# A minibinder against a Fimbriiglobus ruber protein

Our target is the carboxypeptidase regulatory-like domain-containing protein from Fimbriiglobus ruber.

Target sequence: MVGLAGCGKSGPKTYPVALKLDIDGGSPSSLAGSTIEVMRENDPATRASGEIHADGTASVETLQAGVLYKGAIEGKYLVRIIPTDDDKEARRRAVQAMGTRYRRFETSGLTFQVPASGEVNLKLTAH

Starting binder: NDLKDFEKIKKFFKKNKNGILYYKKFQRLYSLEKSGIEDEEEYKAIAQAFSLEILEELEKIDFSSRIFKRIIKRLIEIKKKLQ

The predicted pose of the binder on its target:
């Protein structure tokens, strides 16, 4: 008997990624509601993202061709933070806390490896 | 004018699985278009997140804004080129 009932496609292998952001000289609560976006080095189409919580934690997910995968595909990642647009006061706090450095992958300087053994700590410098 | 089109987009994505993620990505592209910033890498990355089926459903919405229409058409063009 031949089973042909399954989907013809399998998604990418992803690995859980738990991030913890800390702001030297500030509070990670200033980034609550903003998005951390991570981009695989030398592969700008491979991205994952997550919401930053008030304690500075974020879990990332990979959305690809309409399907959501928890975590990120294996590789070395660059990091940026996209300030929230849903609340003008929250956006102002986020922009003040991170400055301009962390808004672009090329200026951020933050990187990490997937898979990671445990929580990935990312330390942002106050400007 | 753009407020009514944003309500249409919000309503569409609210009915779709993972709609909030799509809405935030759409807001990102709208911000780029409004600012006149050309960023092909951002368009390609965001197009990767969408399925062509979702983009074609979006194209059926009667938007008044040329920015909304341009974003959707551009995403569809990129998605078709990647085939």
């Amino acid at each position: 008997m031949v089973g042909l009932a399954g989907c013809g496609k399998s998604g990418p292998k992803t690995y859980p990624v738990a991030l913890k952001l800390d702001i030297d000289g500030g509070s990670p609560s200033s980034l609550a509601g903003s998005t951390i976006e991570v981009m695989r080095e030398n592969d700008p189409a491979t991205r994952a993202s997550g919401e930053i919580h008030a304690d500075g934690t974020a879990s990332v997910e990979t959305l690809q061709a309409g399907v959501l995968y928890k975590g990120a595909i294996e590789g070395k990642y660059l990091v940026r933070i996209i300030p929230t647009d849903d609340d003008k006061e929250a956006r102002r706090r986020a922009v003040q806390a991170m400055g301009t450095r962390y808004r672009r992958f090329e200026t951020s300087g933050l990187t990490f490896q997937v898979p990671a053994s445990g929580e990935v700590n990312l330390k942002l410098t106050a400007h | 004018n753009d407020l009514k089109d944003f309500e249409k987009i919000k309503k569409f994505f609210k009915k779709n699985k993972n709609g909030i993620l799509y809405y935030k990505k759409f807001q990102r592209l709208y911000s780029l278009e409004k600012s006149g910033i050309e960023d092909e890498e951002e368009y390609k990355a965001i197009a990767q997140a969408f399925s062509l089926e979702i983009l074609e459903e979006l194209e059926k919405i009667d938007f008044s804004s040329r920015i909304f229409k341009r974003i959707i058409k551009r995403l569809i063009e990129i998605k078709k080129k990647l085939q």

Every structure and every change in binding here comes from computation, not measurement.

## The third helix

We begin with A49R. The binder's Ala49 packs against target Leu63, and its backbone hydrogen-bonds to the backbones of target Ala65 and Gly66. With this mutation, the binder is predicted to hold the target far less tightly than our reference, the starting design. No reliable pose emerges, probably because arginine is too bulky where the backbones meet.

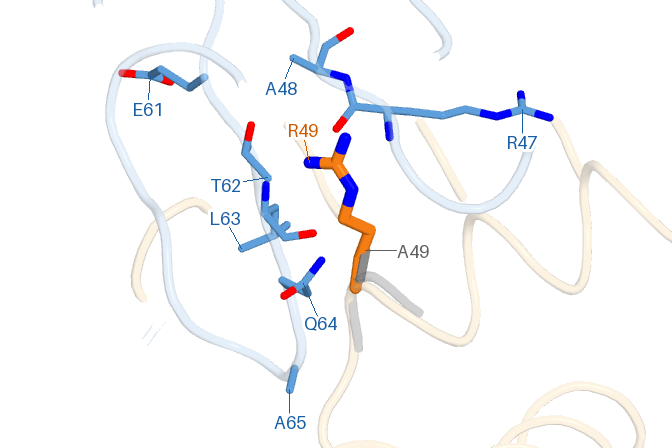
A49R overlaid on the earlier pose near target Leu63, Gln64 and Ala65, with the old side chain gray, the new one orange and target residues blue. Only one of the repeated predictions is pictured each time, with dashes for its possible hydrogen bonds; the text counts only contacts that most of the models share.

Now take E41D, where the binder's Glu41 rests against Pro44 in a target loop. Predicted binding goes up sharply, and this variant becomes the reference. Aspartate keeps both the charge and the proline contact, so the contacts don't explain the gain. Perhaps a shorter side chain fits more easily.

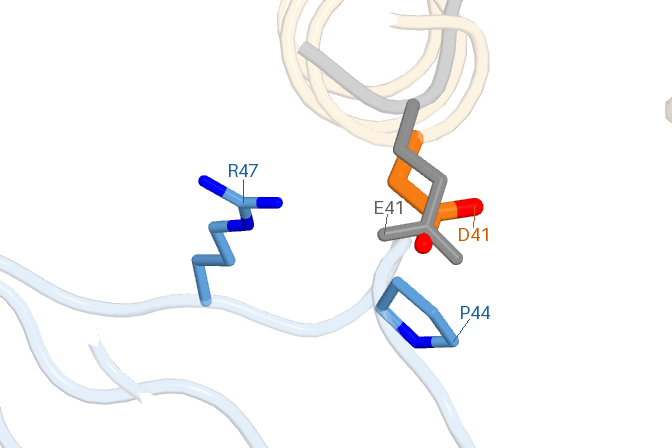
E41D beside target Pro44 and Arg47.

One turn along, K44A changes a binder lysine that only grazes target Ala45. Computed affinity is similar, so the reference stays. The alanine grazes the same residue, and the binder's own Ala45 now packs against target Ala45. The lysine seems to contribute little.

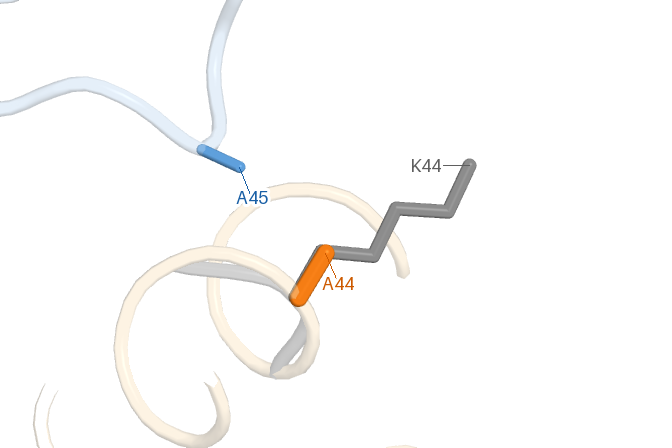
K44A beside target Ala45.

A49M returns to the binder alanine that meets target Leu63, Ala65 and Gly66. The prediction is a large impairment. Methionine keeps those contacts. Elsewhere, binder Lys25 gains a salt bridge to target Glu37 and the two Ala45 residues meet, but binder Leu21 loses target Leu68. Even a flexible, nonpolar side chain may be too large here.

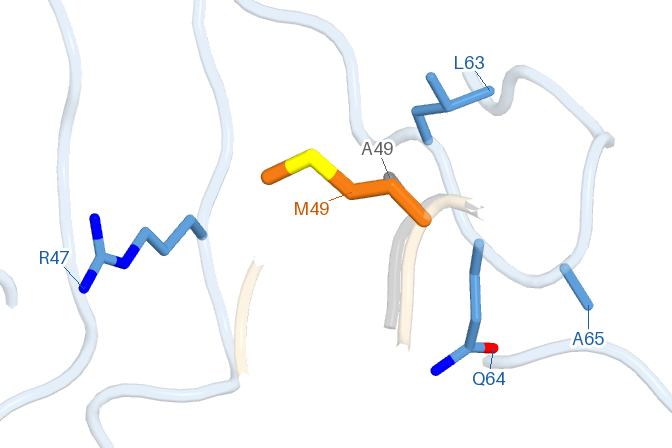
A49M among target Arg47, Leu63, Gln64 and Ala65.

## The first helix

F12V changes a binder phenylalanine that has no lasting contact with the target. Modelled binding is better than the reference's, so we carry F12V forward alongside E41D. Valine makes no lasting contact either, but binder Asn18 trades its packing on target Leu68 for a hydrogen bond to the backbone of target Gly66. The effect is presumably indirect, through the binder's own packing.

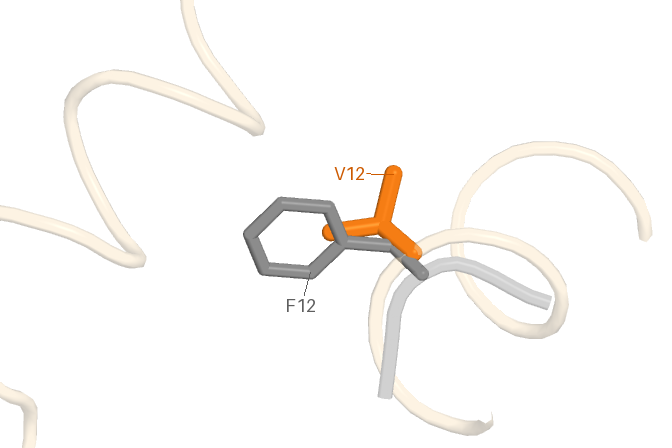
F12V, with no target residue close enough to draw.

## The loop after the third helix

Binder Ser51 brushes target Ala65 and Gly66. With S51V, the binder is expected to bind much less tightly, and it has no dependable pose. A branched, nonpolar side chain may distort this loop, which closely follows the backbone pairing at binder Ala49.

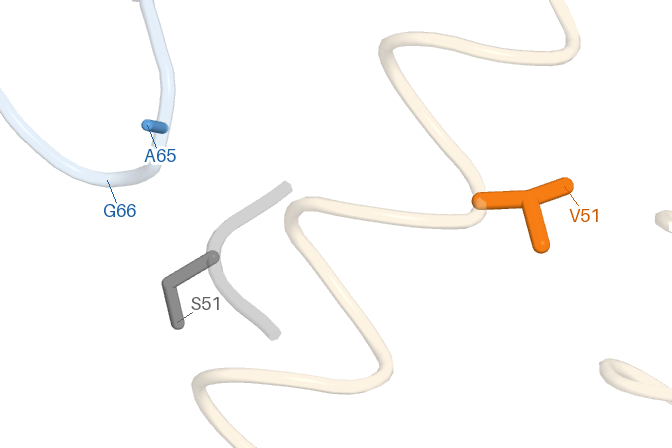
S51V overlaid on the earlier pose, near target Ala65 and Gly66.

Next door, F50Y adds a hydroxyl to a binder phenylalanine that lightly touches the same two target residues. Predicted binding drops steeply, again without a trustworthy pose. Such faint contacts don't explain the loss, but the ring may occupy a snug, nonpolar space that suits a hydroxyl poorly.

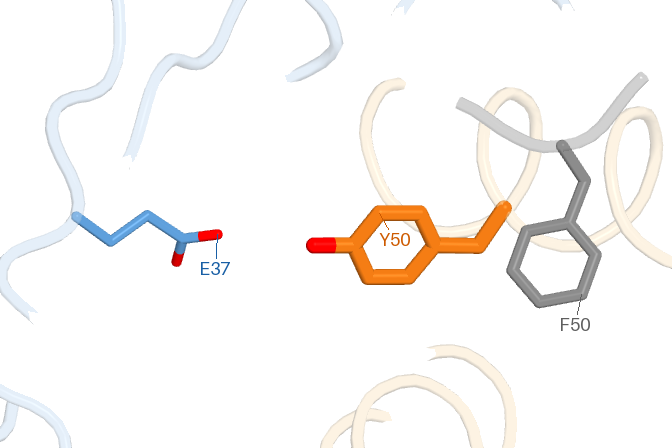
F50Y overlaid on the earlier pose, with target Glu37.

## The fifth helix

I78L swaps a binder isoleucine, which makes no persistent target contact, for its isomer. Computed affinity is about the same, and we keep the reference. Leucine also stays off the target, and its similar size and hydrophobicity probably let it fill the same role.

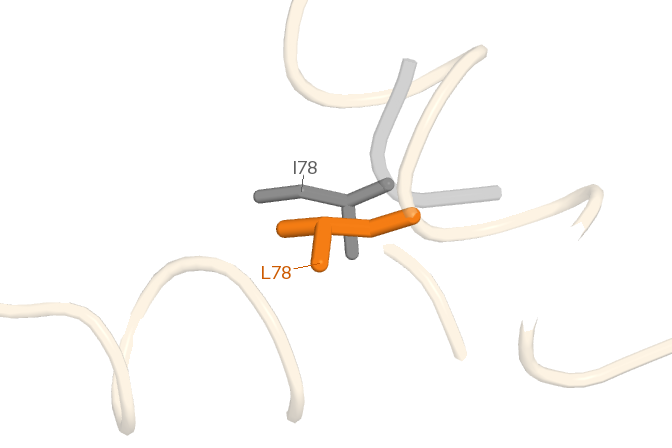
I78L, with no target residue near enough to show.

## The charged patch and its surroundings

Consider E42W. Binder Glu42 forms salt bridges with Arg47 and Arg80 on the target's strands, while lying near the like-charged target Glu37. The calculation points to a severe impairment. The variant finds no convincing pose, plausibly because tryptophan adds bulk and removes the charge that pairs with the arginines.

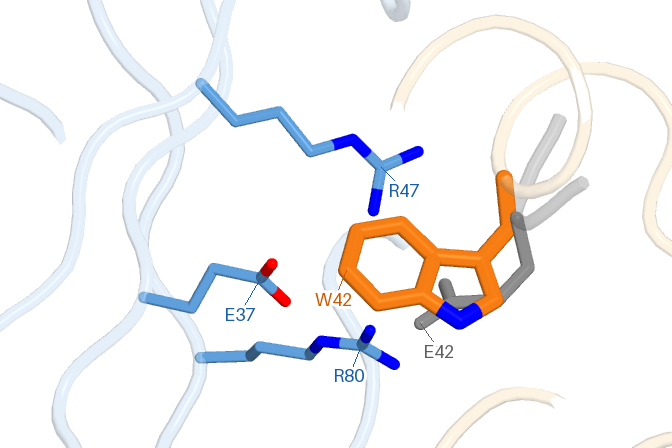
E42W among target Glu37, Arg47 and Arg80.

R28E reverses a charge in the binder's second helix. In the reference, Arg28 forms a salt bridge with target Glu37, packs on target Ile82 and sits near the like-charged target Arg80. Predicted binding is worse than the reference's. Glutamate holds no stable contact, although binder Lys44 now packs on target Ala45, and binder Ser51 on target Ala65. Pairing with Glu37 and covering Ile82 seem to outweigh any repulsion from Arg80.

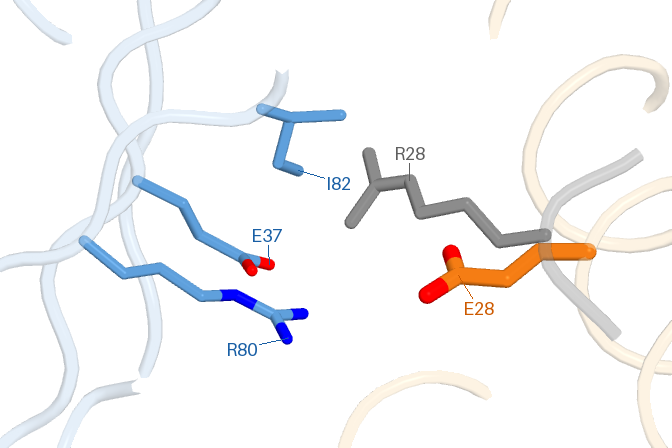
R28E with target Glu37, Arg80 and Ile82.

In the same helix, binder Tyr22 packs on target Leu63. With Y22N, the modelled binder holds on far more weakly. No pose can be assigned with confidence, and a small, polar amide is probably a poor cover for that leucine.

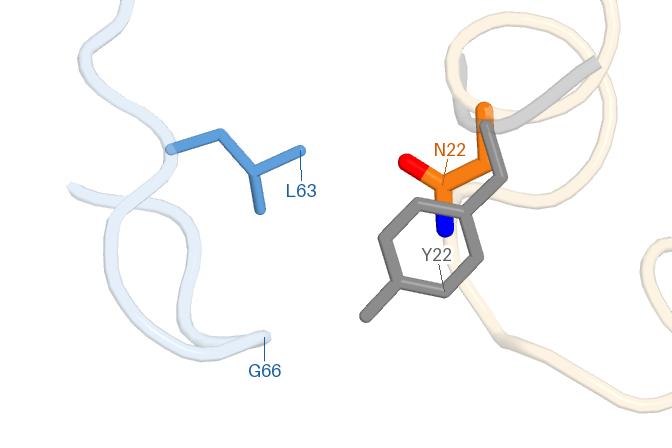
Y22N overlaid on the earlier pose, near target Leu63 and Gly66.

E42A trims the binder glutamate that bridges target Arg47 and Arg80. Computed binding falls a long way. Alanine merely brushes Arg47. Binder Leu21, Arg28 and Gln48 also lose their respective contacts with target Leu63, Glu37 and Gln64, while binder Lys25 picks up Leu63. Since alanine adds no bulk, the missing salt bridges are the likely cause.

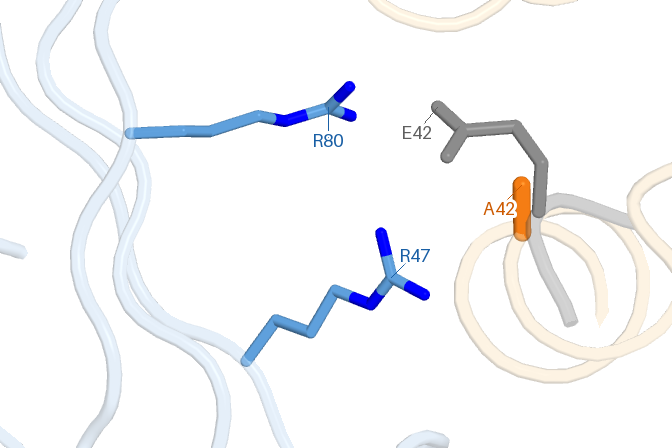
E42A facing target Arg47 and Arg80.

D41G removes the binder side chain that rests on target Pro44. Predicted affinity is similar, so aspartate stays. Glycine's backbone hydrogen-bonds to target Arg47, while binder Arg28 loses its packing on target Ile82. This suggests that the earlier gain owed more to shedding glutamate's length than to anything particular about aspartate.

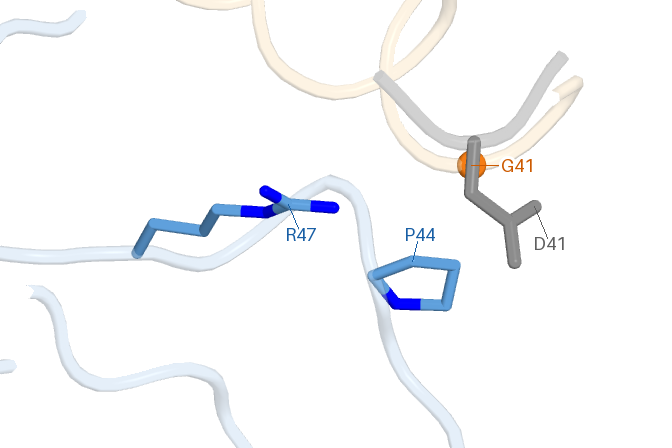
D41G near target Pro44 and Arg47.

Y22L puts an aliphatic side chain where the binder's tyrosine meets target Leu63. The model indicates a major impairment, and it offers no reliable pose. With both leucine and asparagine faring badly, hydrophobicity alone looks insufficient. Tyrosine's reach or flat ring may be what counts.

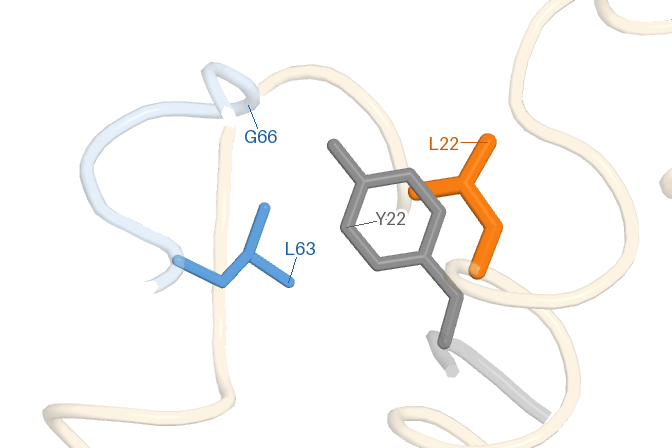
Y22L overlaid on the earlier pose, near target Leu63 and Gly66.

E42Q keeps the shape of the binder glutamate between target Arg47 and Arg80 but neutralizes it. Expected binding is far worse than the reference's. Glutamine makes a hydrogen bond to Arg47 in place of the salt bridges, and binder Gln48 loses target Gln64. Taken with the tryptophan and alanine variants, this points to the negative charge itself.

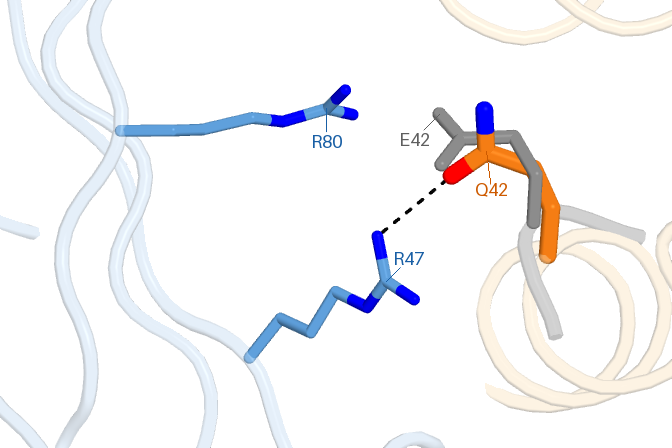
E42Q facing target Arg47 and Arg80.

## The third helix and its loop

Binder Ala45 packs against target Arg47. With A45E, the binder is predicted to bind much less tightly. The pose shifts, the glutamate finds no lasting partner, and binder Gln48 comes away from target Gln64. You might expect an acid to suit a nearby arginine, but there seems to be too little room for one.

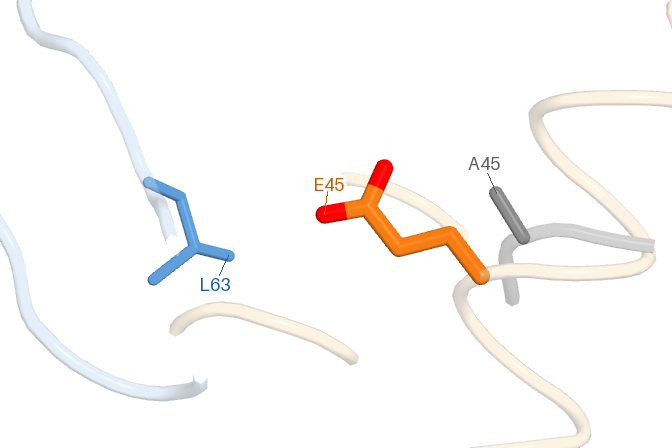
A45E with target Leu63, the old binder overlaid on the new pose.

F50Q replaces the binder ring that skims target Ala65 and Gly66 with a polar amide. Modelled binding is sharply down, with no credible pose. Both tyrosine and glutamine bring polarity, so phenylalanine may provide nonpolar packing that holds the loop in shape.

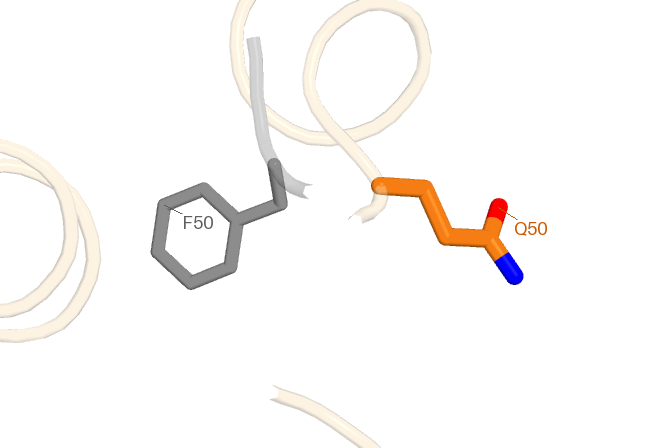
F50Q overlaid on the earlier pose, with no target residue close enough to draw.

## What the target wants

The best design overall is F12V+E41D. Its predicted binding is far better than that of the starting design, and its interface is modelled with confidence.

Final binder: NDLKDFEKIKKVFKKNKNGILYYKKFQRLYSLEKSGIEDEDEYKAIAQAFSLEILEELEKIDFSSRIFKRIIKRLIEIKKKLQ

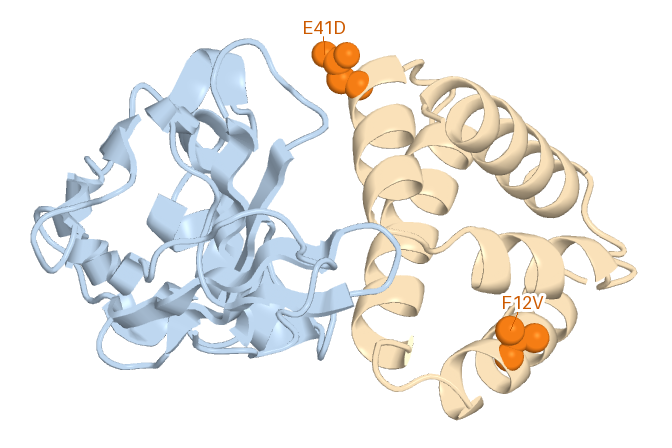
The final complex, with the target pale blue, the binder pale orange and the side chains changed from the start as orange spheres.

The predictions favor a binder that matches the charges on the target's strands. That means binder Glu42 against target Arg47 and Arg80, and binder Arg28 against target Glu37 and Ile82. They also favor covering target Leu63 with the binder's aromatic Tyr22. Binder Leu21 packs on target Leu63 and Leu68 as well, though no variant tests it.

Where the chains come close, small side chains are favored. Binder Ala45 lies against target Arg47, and binder Ala49 joins Gln48 in backbone hydrogen bonds to the target's Ala65–Gly66 loop. Binder position 41 does better with aspartate or glycine than with glutamate. Away from the interface, valine is preferred to phenylalanine at binder position 12, while positions 44 and 78 tolerate the mutations tried.

In the binder, the predictions argue against neutralizing Glu42, reversing Arg28, shrinking Tyr22 or enlarging either alanine. They also favor keeping Phe50 and Ser51, which hardly touch the target yet tolerate none of the replacements tried.